User: The target is a cyclophilin TM1367-like domain-containing protein from the TACK group of archaea. Where does my 67-residue minibinder sit on it?

Target: MSGARIPIVVHVEGLEEVEGELHRFAAPLTVDEVVKRLPIEGFVARWQNAVYIITEIRRGVEKSVTKLEKGDIFYWSPEQALGIALSQHAAPSQTIKIGSVGRGADEISKARVGARMRIFSKNV

Starting binder: QPDFFEELADLIERIFGILKRIINRLLHRLSRRHGYSDRIEDIARDMFRRLQEQLERLRERRARARQ

Here is the predicted structure of the unmutated complex.
């Protein structure tokens, strides 16, 4: 199974780059759609203790979660958004966990609303 | 009544979401252009920020009201 873990970089303007991974087997269809569209750019919005960017990705729910952990990368279907959880908390409805930035969440937590965020493949 | 206010809050959240998506699309188009984009981009970022702040305040009020 090629590309089960897909290395990515997340960069918010004004902050340091953060490494992360997408986990294909966690949500294969959603991860494939994200990878196909990399690089993805958007402007930071916040929801509770998460940041997200609105995308043009339209996906139904594959396997939703009810909890997010610090560093989780998620797709939030009703908002068509990619997000990063900054702490452990209840997931919004129709949320799919697709990867993690791990401890990089600490740097991402400094993001200002409206800052440009880019997500791109580390191998490119 | 409670149902009425909850329905109104739902509608307002949807309207804010639509406006935010429109501004986000504008920001993407501006970021690909040369010339005037810096000033117009700053205005669009400010609008995006203001809408996000109002949306978050609404979400917080709704969460507290459900306690």
């Amino acid at each position: 199974m090629s590309g089960a873990r897909i290395p990515i970089v997340v960069h918010v303007e004004g902050l340091e780059e953060v490494e992360g991974e997408l986990h294909r087997f966690a949500a294969p269809l959603t991860v494939d759609e994200v990878v196909k569209r990399l690089p993805i750019e958007g402007f930071v919005a916040r929801w509770q203790n998460a940041v997200y960017i609105i995308t043009e990705i339209r996906r139904g729910v594959e396997k939703s979660v009810t909890k997010l952990e610090k560093g989780d990368i998620f797709y939030w279907s009703p908002e068509q958004a990619l997000g990063i959880a900054l702490s452990q908390h209840a997931a919004p409805s129709q949320t799919i966990k697709i990867g993690s930035v791990g401890r990089g969440a600490d740097e991402i937590s400094k993001a200002r609303v409206g800052a440009r965020m880019r997500i791109f493949s580390k191998n490119v | 009544q409670p149902d009425f206010f909850e329905e109104l809050a739902d509608l307002i959240e949807r309207i804010f979401g639509i406006l935010k998506r429109i501004i986000n699309r504008l920001l993407h188009r501006l970021s690909r252009r040369h010339g005037y984009s810096d000033r117009i981009e700053d205005i669009a970022r400010d609008m995006f920020r203001r809408l996000q702040e109002q949306l978050e305040r609404l979400r917080e009020r709704r969460a507290r009201a459900r306690q």

Expert: Its two helices lie across a site made mostly of strands. Target Phe43, Ala45, Ile54 and Val113 offer nonpolar surface, bordered by charged residues such as Glu79 and Arg116. All structures and binding effects here are computed predictions, with no experimental measurement behind them.

User: The first trial changes binder Leu27 to Val, Ser31 to Ala and Phe48 to Asp. Is binding tighter or looser?

Expert: Looser, by prediction, with no reliable pose. Phe48 originally lies against target Phe43, Val44, Ala45, Val113 and Gly114. A carboxylate probably suits that nonpolar patch poorly, though the other substitutions may contribute. The starting design remains the current lead.

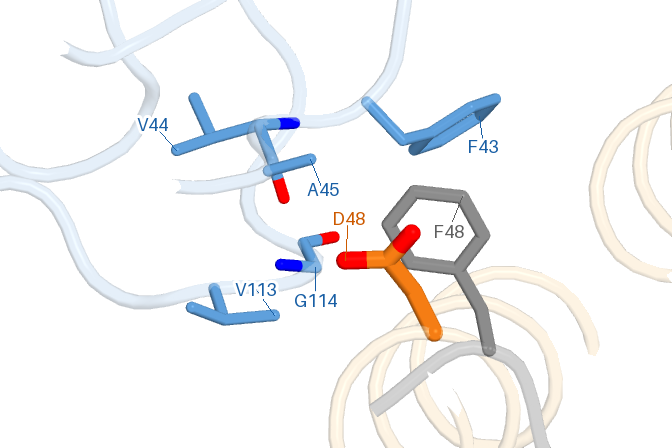
Binder Phe48 to Asp is overlaid on the earlier pose, old side chain gray and new orange, with target Phe43, Ala45 and Val113 in blue. Dashes in these pictures mark polar contacts in a single prediction; the description keeps to bonds found in a majority of the models.

User: Do Glu41 to Met, Gln52 to Ile and Glu56 to Gln strengthen the binder's hold?

Expert: Yes, predicted binding strengthens greatly, making this the current lead. Binder position 41 trades a salt bridge with target Arg116 for packing against target Phe43. Ile52 gives up a hydrogen bond to the target's Arg46 backbone but still meets its Ala45 and Val113, while binder position 56 stays peripheral. Better nonpolar coverage is a plausible reason, though no substitution is isolated.

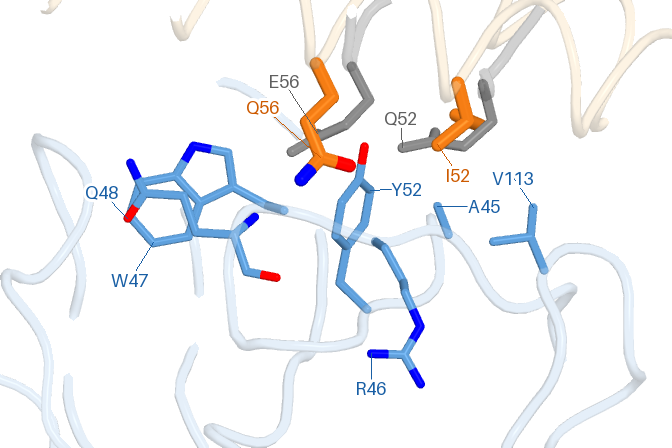
Binder Gln52 to Ile and Glu56 to Gln appear with target Ala45, Arg46, Gln48 and Val113.

User: If the binder carried Asn24 to His, would binding get stronger?

Expert: No, it is predicted to weaken. Histidine keeps the contact with target Ile54 and adds both packing and a backbone hydrogen bond at target Phe43. These gains don't explain the decline.

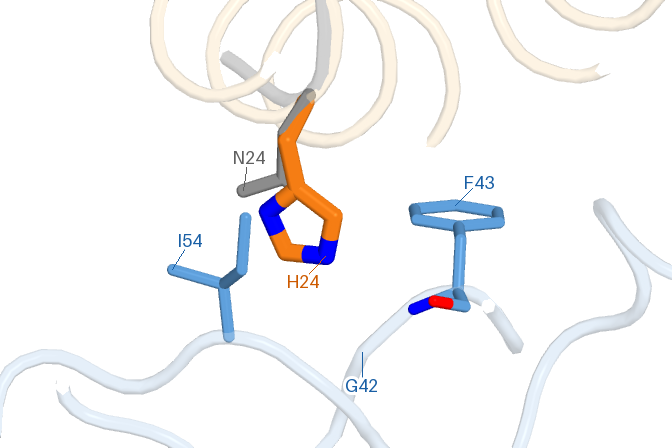
Binder Asn24 to His is shown beside target Gly42, Phe43 and Ile54.

User: Does Leu27 to Met make a better binder?

Expert: Yes, in the predictions, and it joins the current lead. Both side chains rest on target Phe43, but flexible, unbranched methionine may fit the ring more closely.

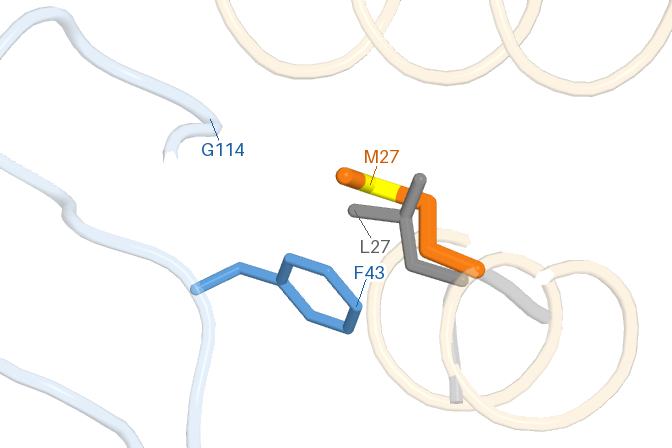
Binder Leu27 to Met appears with target Phe43 and Gly114.

User: With Arg45 to Ile, Phe48 to Met and Ile52 to Val, is binding tighter or looser than in the current lead?

Expert: Far looser, as modelled, with no dependable placement. In the lead, Arg45 hydrogen-bonds to the target's Gly114 backbone, while Phe48 and Ile52 cover target Ala45 and Val113. Removing that donor while shrinking both nonpolar groups may undermine the second helix's grip.

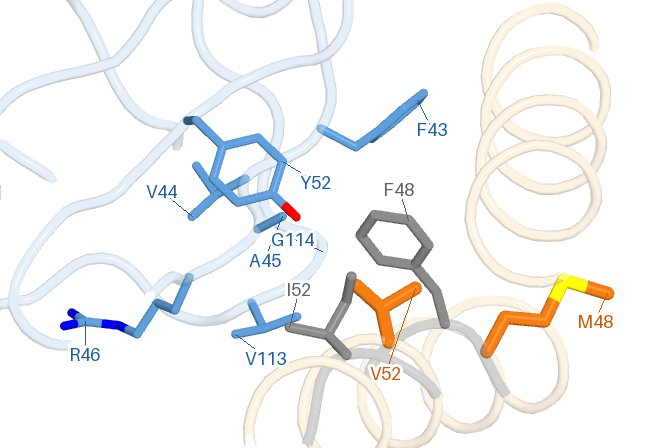
Binder Phe48 to Met and Ile52 to Val are overlaid on the earlier pose by target Phe43, Ala45 and Val113.

User: Does Arg49 to Val strengthen the hold?

Expert: No, computed binding stays roughly where it was, so the lead is unchanged. Either residue touches target Val113, suggesting that this contact needs neither arginine's length nor its charge.

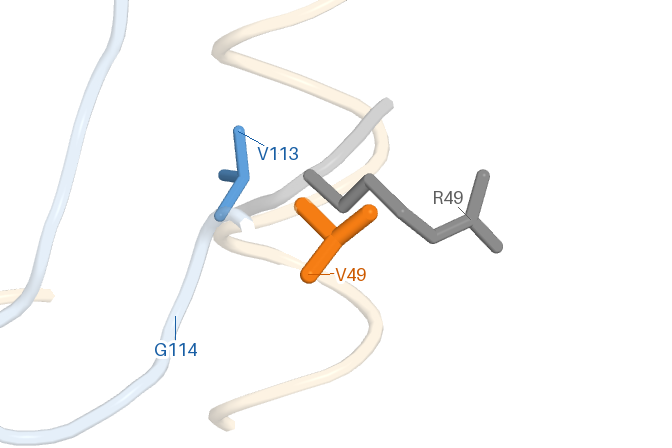
Binder Arg49 to Val is drawn with target Val113 and Gly114.

User: Would binding get stronger with Glu6 to Ile, Asp10 to Ser and Gly17 to Ser?

Expert: No, it is expected to weaken sharply. Binder positions 6 and 10 stay off the target. Ser17 gains a hydrogen bond to target Glu79, but binder Arg21 loses its bonds to the target's Glu79 backbone and Gln80, and binder Arg45 its bond to target Gly114. That polar rearrangement may cost more than it adds.

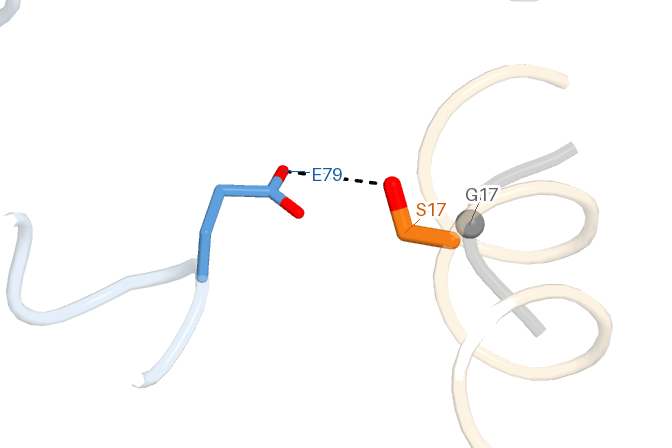
Binder Gly17 to Ser appears beside target Glu79.

User: Do Lys20 to Phe, Arg49 to Asp and Arg59 to Leu make a better binder?

Expert: No, a far worse one by prediction, with its pose unresolved. The lead's Lys20 and Arg59 both form salt bridges with target Glu79, which their nonpolar replacements cannot do. Leaving that acid unpaired may hurt, as might placing aspartate by target Val113.

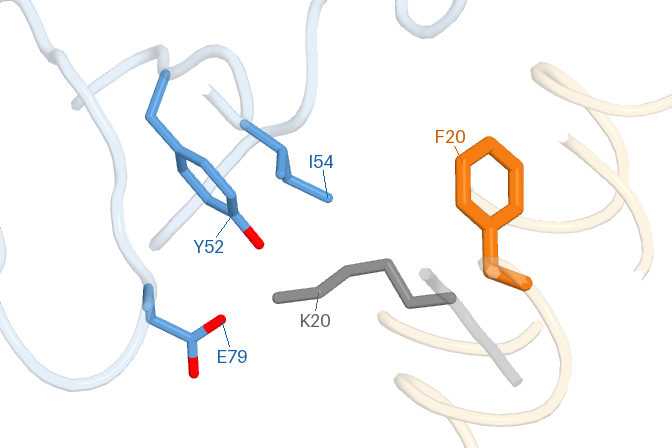
Binder Lys20 to Phe is overlaid on the earlier pose near target Tyr52, Ile54 and Glu79.

User: Is a variant with Arg21 to Lys, Arg45 to Thr and Arg59 to Phe tighter or looser?

Expert: Much looser, the predictions say, and it cannot be placed reliably. The lead's Arg21 hydrogen-bonds to the target's Gln80 and Glu79 backbone, Arg45 reaches target Gly114, and Arg59 pairs with target Glu79. The replacements probably lack arginine's reach and bonding geometry, though their effects cannot be separated.

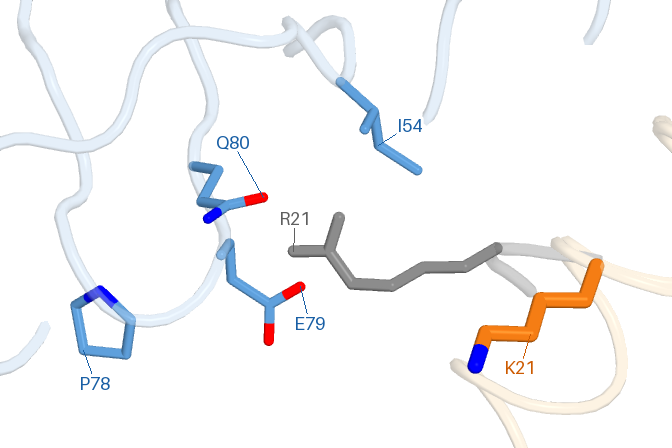
Binder Arg21 to Lys is overlaid on the earlier pose near target Ile54, Glu79 and Gln80.

User: Do His28 to Ile, Asp46 to Ser and Arg49 to Val strengthen binding?

Expert: Yes, modelled binding strengthens, and all three enter the current lead. Ile28 keeps histidine's contact with target Phe43 and adds target Glu41. Ser46 stays off the interface, and Val49 still meets target Val113. Elsewhere, binder Asn24 gains a hydrogen bond to the target's Phe43 backbone, and binder Arg25 a salt bridge with target Glu56. Since Val49 alone is neutral, Ile28 is a plausible contributor, but this trial doesn't isolate it.

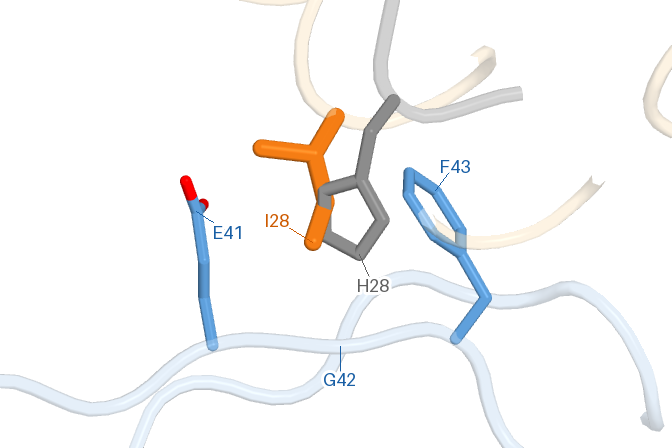
Binder His28 to Ile is shown with target Glu41, Gly42 and Phe43.

User: If the binder carried Lys20 to Ala, Arg25 to Asp and Met47 to Thr, would it bind more strongly?

Expert: No, predicted binding stays about the same, and the lead stands. Ala20 gives up lysine's bonds to target Tyr52 and Glu79, Asp25 loses the bridge to target Glu56, and binder position 47 remains out of contact. Binder Arg59 picks up a hydrogen bond to target Tyr52, perhaps compensating.

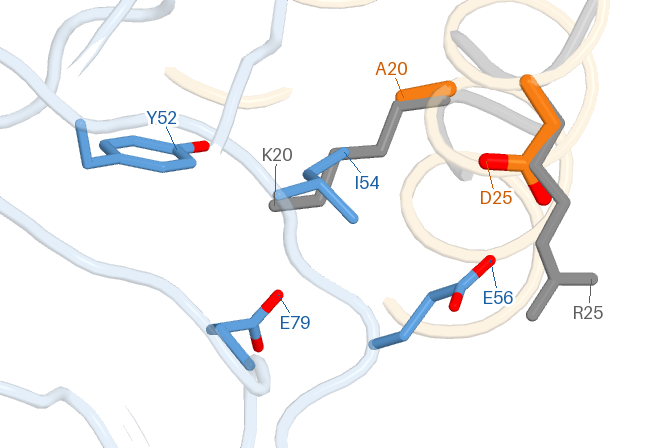
Binder Lys20 to Ala and Arg25 to Asp appear with target Tyr52, Ile54, Glu56 and Glu79.

User: Does Ala9 to Val improve the binder?

Expert: No, it is computed to be far worse. Neither residue has a lasting target contact, yet the pose moves: binder Lys20 loses its bond to target Tyr52, and binder Arg21 leaves target Ile54. Branched valine favors helices less than alanine and may disturb the binder's own structure.

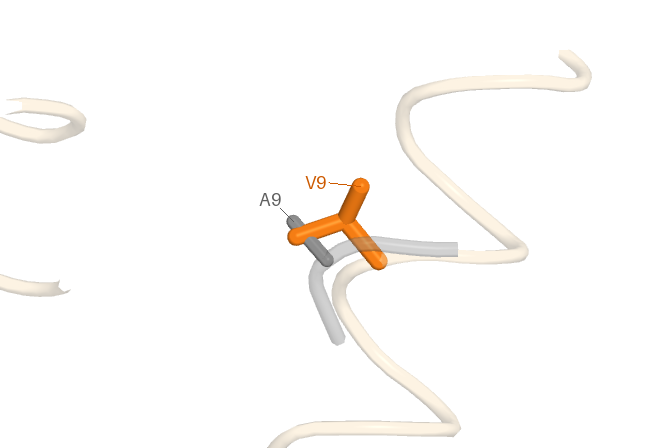
Binder Ala9 to Val is shown with the old binder overlaid on the new pose.

User: Is binding tighter or looser with Arg25 to His, Phe48 to Ala and Arg59 to Tyr?

Expert: Far looser in the predictions, with no convincing pose. Alanine cannot span target Phe43 and Val113 as the ring does, and the arginines that bridge to target Glu56 and Glu79 are gone. Lost packing and lost charge pairing may both matter.

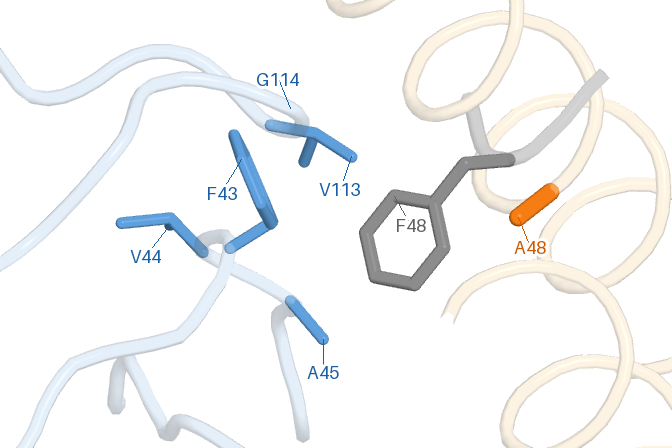
Binder Phe48 to Ala is overlaid on the earlier pose by target Phe43, Val44 and Val113.

User: Does Gln56 to Leu strengthen the binder's hold?

Expert: No, predicted binding gets much weaker. Glutamine only grazes target Arg46 and Gln48, whereas leucine settles against target Trp47, Tyr52, Trp76 and Glu79. The binder shifts, breaking the bond from its Lys20 to target Tyr52 and taking its Arg21 off target Ile54. The new packing seems to come at the existing interface's expense.

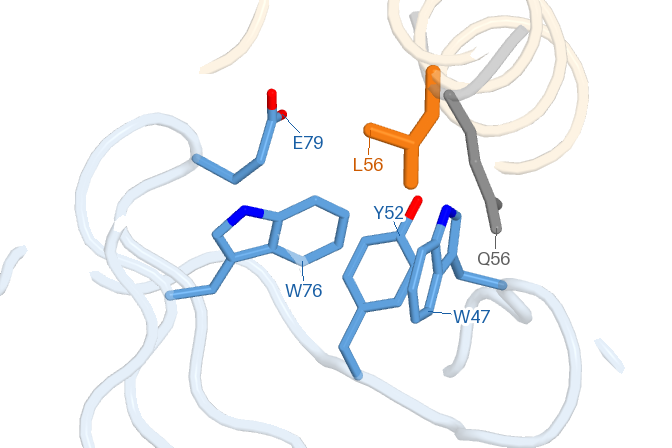
Binder Gln56 to Leu appears near target Trp47, Tyr52, Trp76 and Glu79, with the old binder overlaid on the new pose.

User: Would Lys20 to Phe, Arg25 to Lys and Ser31 to Trp make binding stronger?

Expert: No, it is expected to weaken greatly, and the placement is uncertain. Phenylalanine cannot reproduce lysine's bonds to target Tyr52 and Glu79, and tryptophan replaces a serine that just brushes target Arg116. Because the variant containing Ala20 is tolerated, added bulk seems a likelier cause than lost charge.

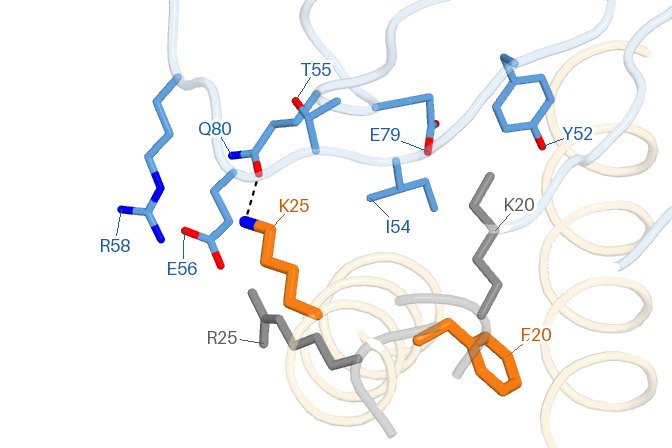
Binder Arg25 to Lys and Lys20 to Phe appear with target Tyr52, Ile54, Glu56 and Glu79.

User: Does Ala63 to Gln make a better binder?

Expert: No, it is essentially no different as modelled, and is not kept. Alanine makes no persistent contact, and glutamine only skims target Gln48, probably too lightly to matter.

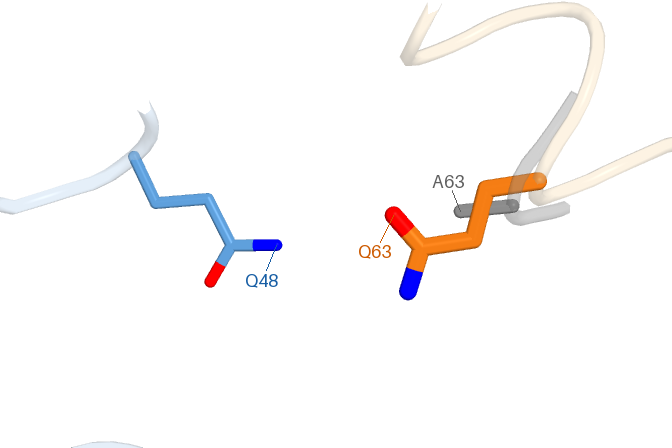
Binder Ala63 to Gln is drawn beside target Gln48.

User: Relative to the current lead, do Asn24 to Ile, Met27 to Tyr and Ser31 to Asp tighten or loosen binding?

Expert: They are predicted to loosen it greatly, leaving no trustworthy pose. Isoleucine's side chain cannot make asparagine's hydrogen bond to the target's Phe43 backbone, and tyrosine may crowd that residue's ring where methionine fits. Aspartate's contribution is unclear.

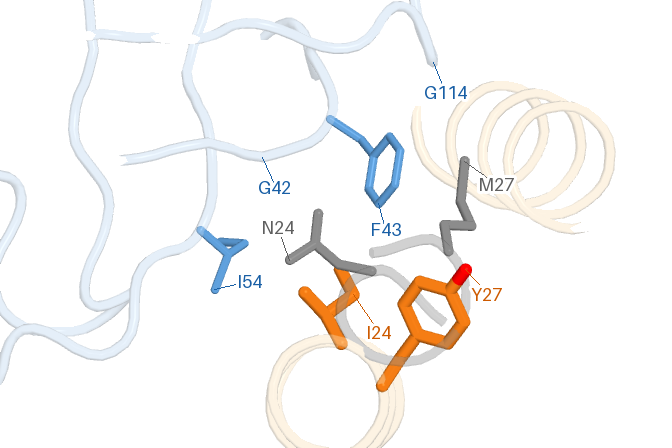
Binder Asn24 to Ile and Met27 to Tyr appear with target Phe43 and Ile54.

User: Do Asn24 to Leu, Arg25 to Glu and Arg59 to Gly strengthen the hold?

Expert: No, computed binding gets far weaker. Leu24 touches target Phe43 and Ile54 but lacks the backbone hydrogen bond. Glu25 loses the bridge to target Glu56, and Gly59 abandons target Trp47, Trp76 and Glu79. Leucine's packing apparently cannot offset these losses, and glycine may also destabilize the helix.

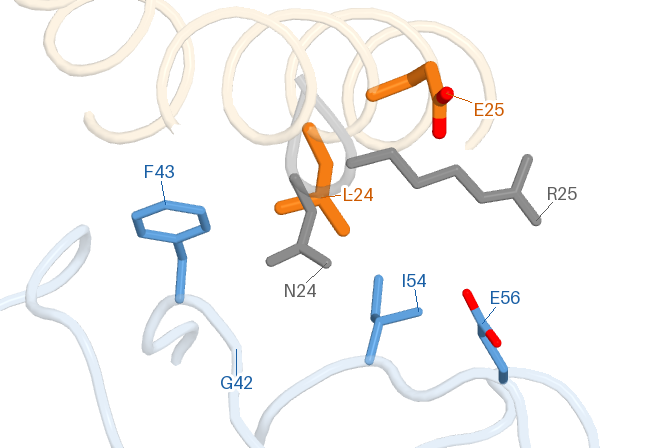
Binder Asn24 to Leu and Arg25 to Glu appear with target Phe43, Ile54 and Glu56.

User: If the binder carried Asn24 to Val, Met41 to Leu and Phe48 to Met, would binding get stronger?

Expert: No, it is predicted to weaken severely, without a well-defined pose. All three original residues meet target Phe43, Asn24 through its backbone and the others by packing. Changing them together probably spoils the fit around it.

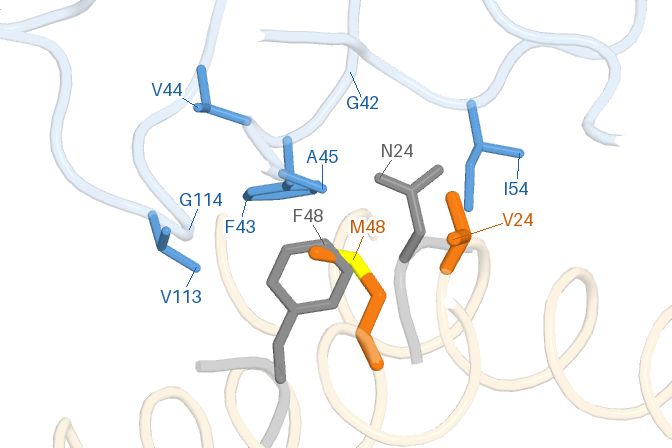
Binder Phe48 to Met and Asn24 to Val appear with target Phe43, Ile54 and Val113.

User: Which design comes out best overall?

Expert: The lead from the tenth trial, predicted to bind far better than the start, with a confidently modelled interface. It carries Leu27 to Met, His28 to Ile, Glu41 to Met, Asp46 to Ser, Arg49 to Val, Gln52 to Ile and Glu56 to Gln.

Final binder: QPDFFEELADLIERIFGILKRIINRLMIRLSRRHGYSDRIMDIARSMFVRLIEQLQRLRERRARARQ

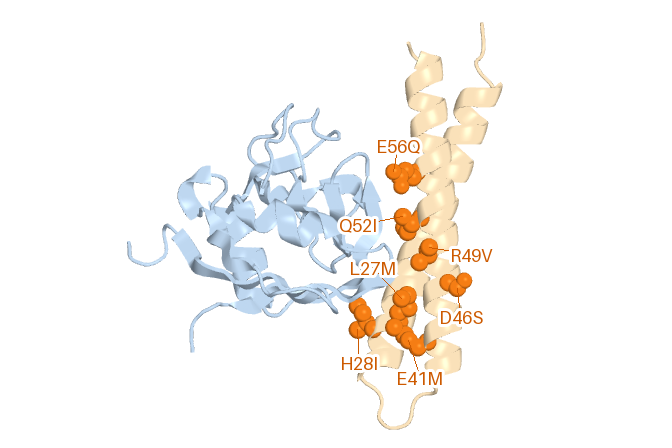
The final complex shows the target in pale blue and the binder in pale orange, with side chains that differ from the start as orange spheres.

User: What does this target want from a binder?

Expert: The predictions favor nonpolar side chains around target Phe43, supplied by binder Met27, Ile28, Met41 and aromatic Phe48, with binder Ile52 covering target Ala45 and Val113. Around that patch, they favor polar partners: binder Asn24 for the target's Phe43 backbone, and binder Arg21, Arg45 and Arg59 for target Gln80, Gly114 and Glu79, respectively. Most of this evidence comes from grouped substitutions, though Met27 and Asn24 also have support from single changes. Binder position 49 accepts arginine or valine, and the salt bridges from binder Lys20 and Arg25 appear dispensable in one combination.

The predictions argue against replacing the binder's Phe48 ring, stripping its anchoring arginines or combining phenylalanine at its position 20 with the other changes seen here. They also favor keeping binder Ala9 small and Gln56 polar, since valine and leucine there, respectively, displace the binder from its favored pose.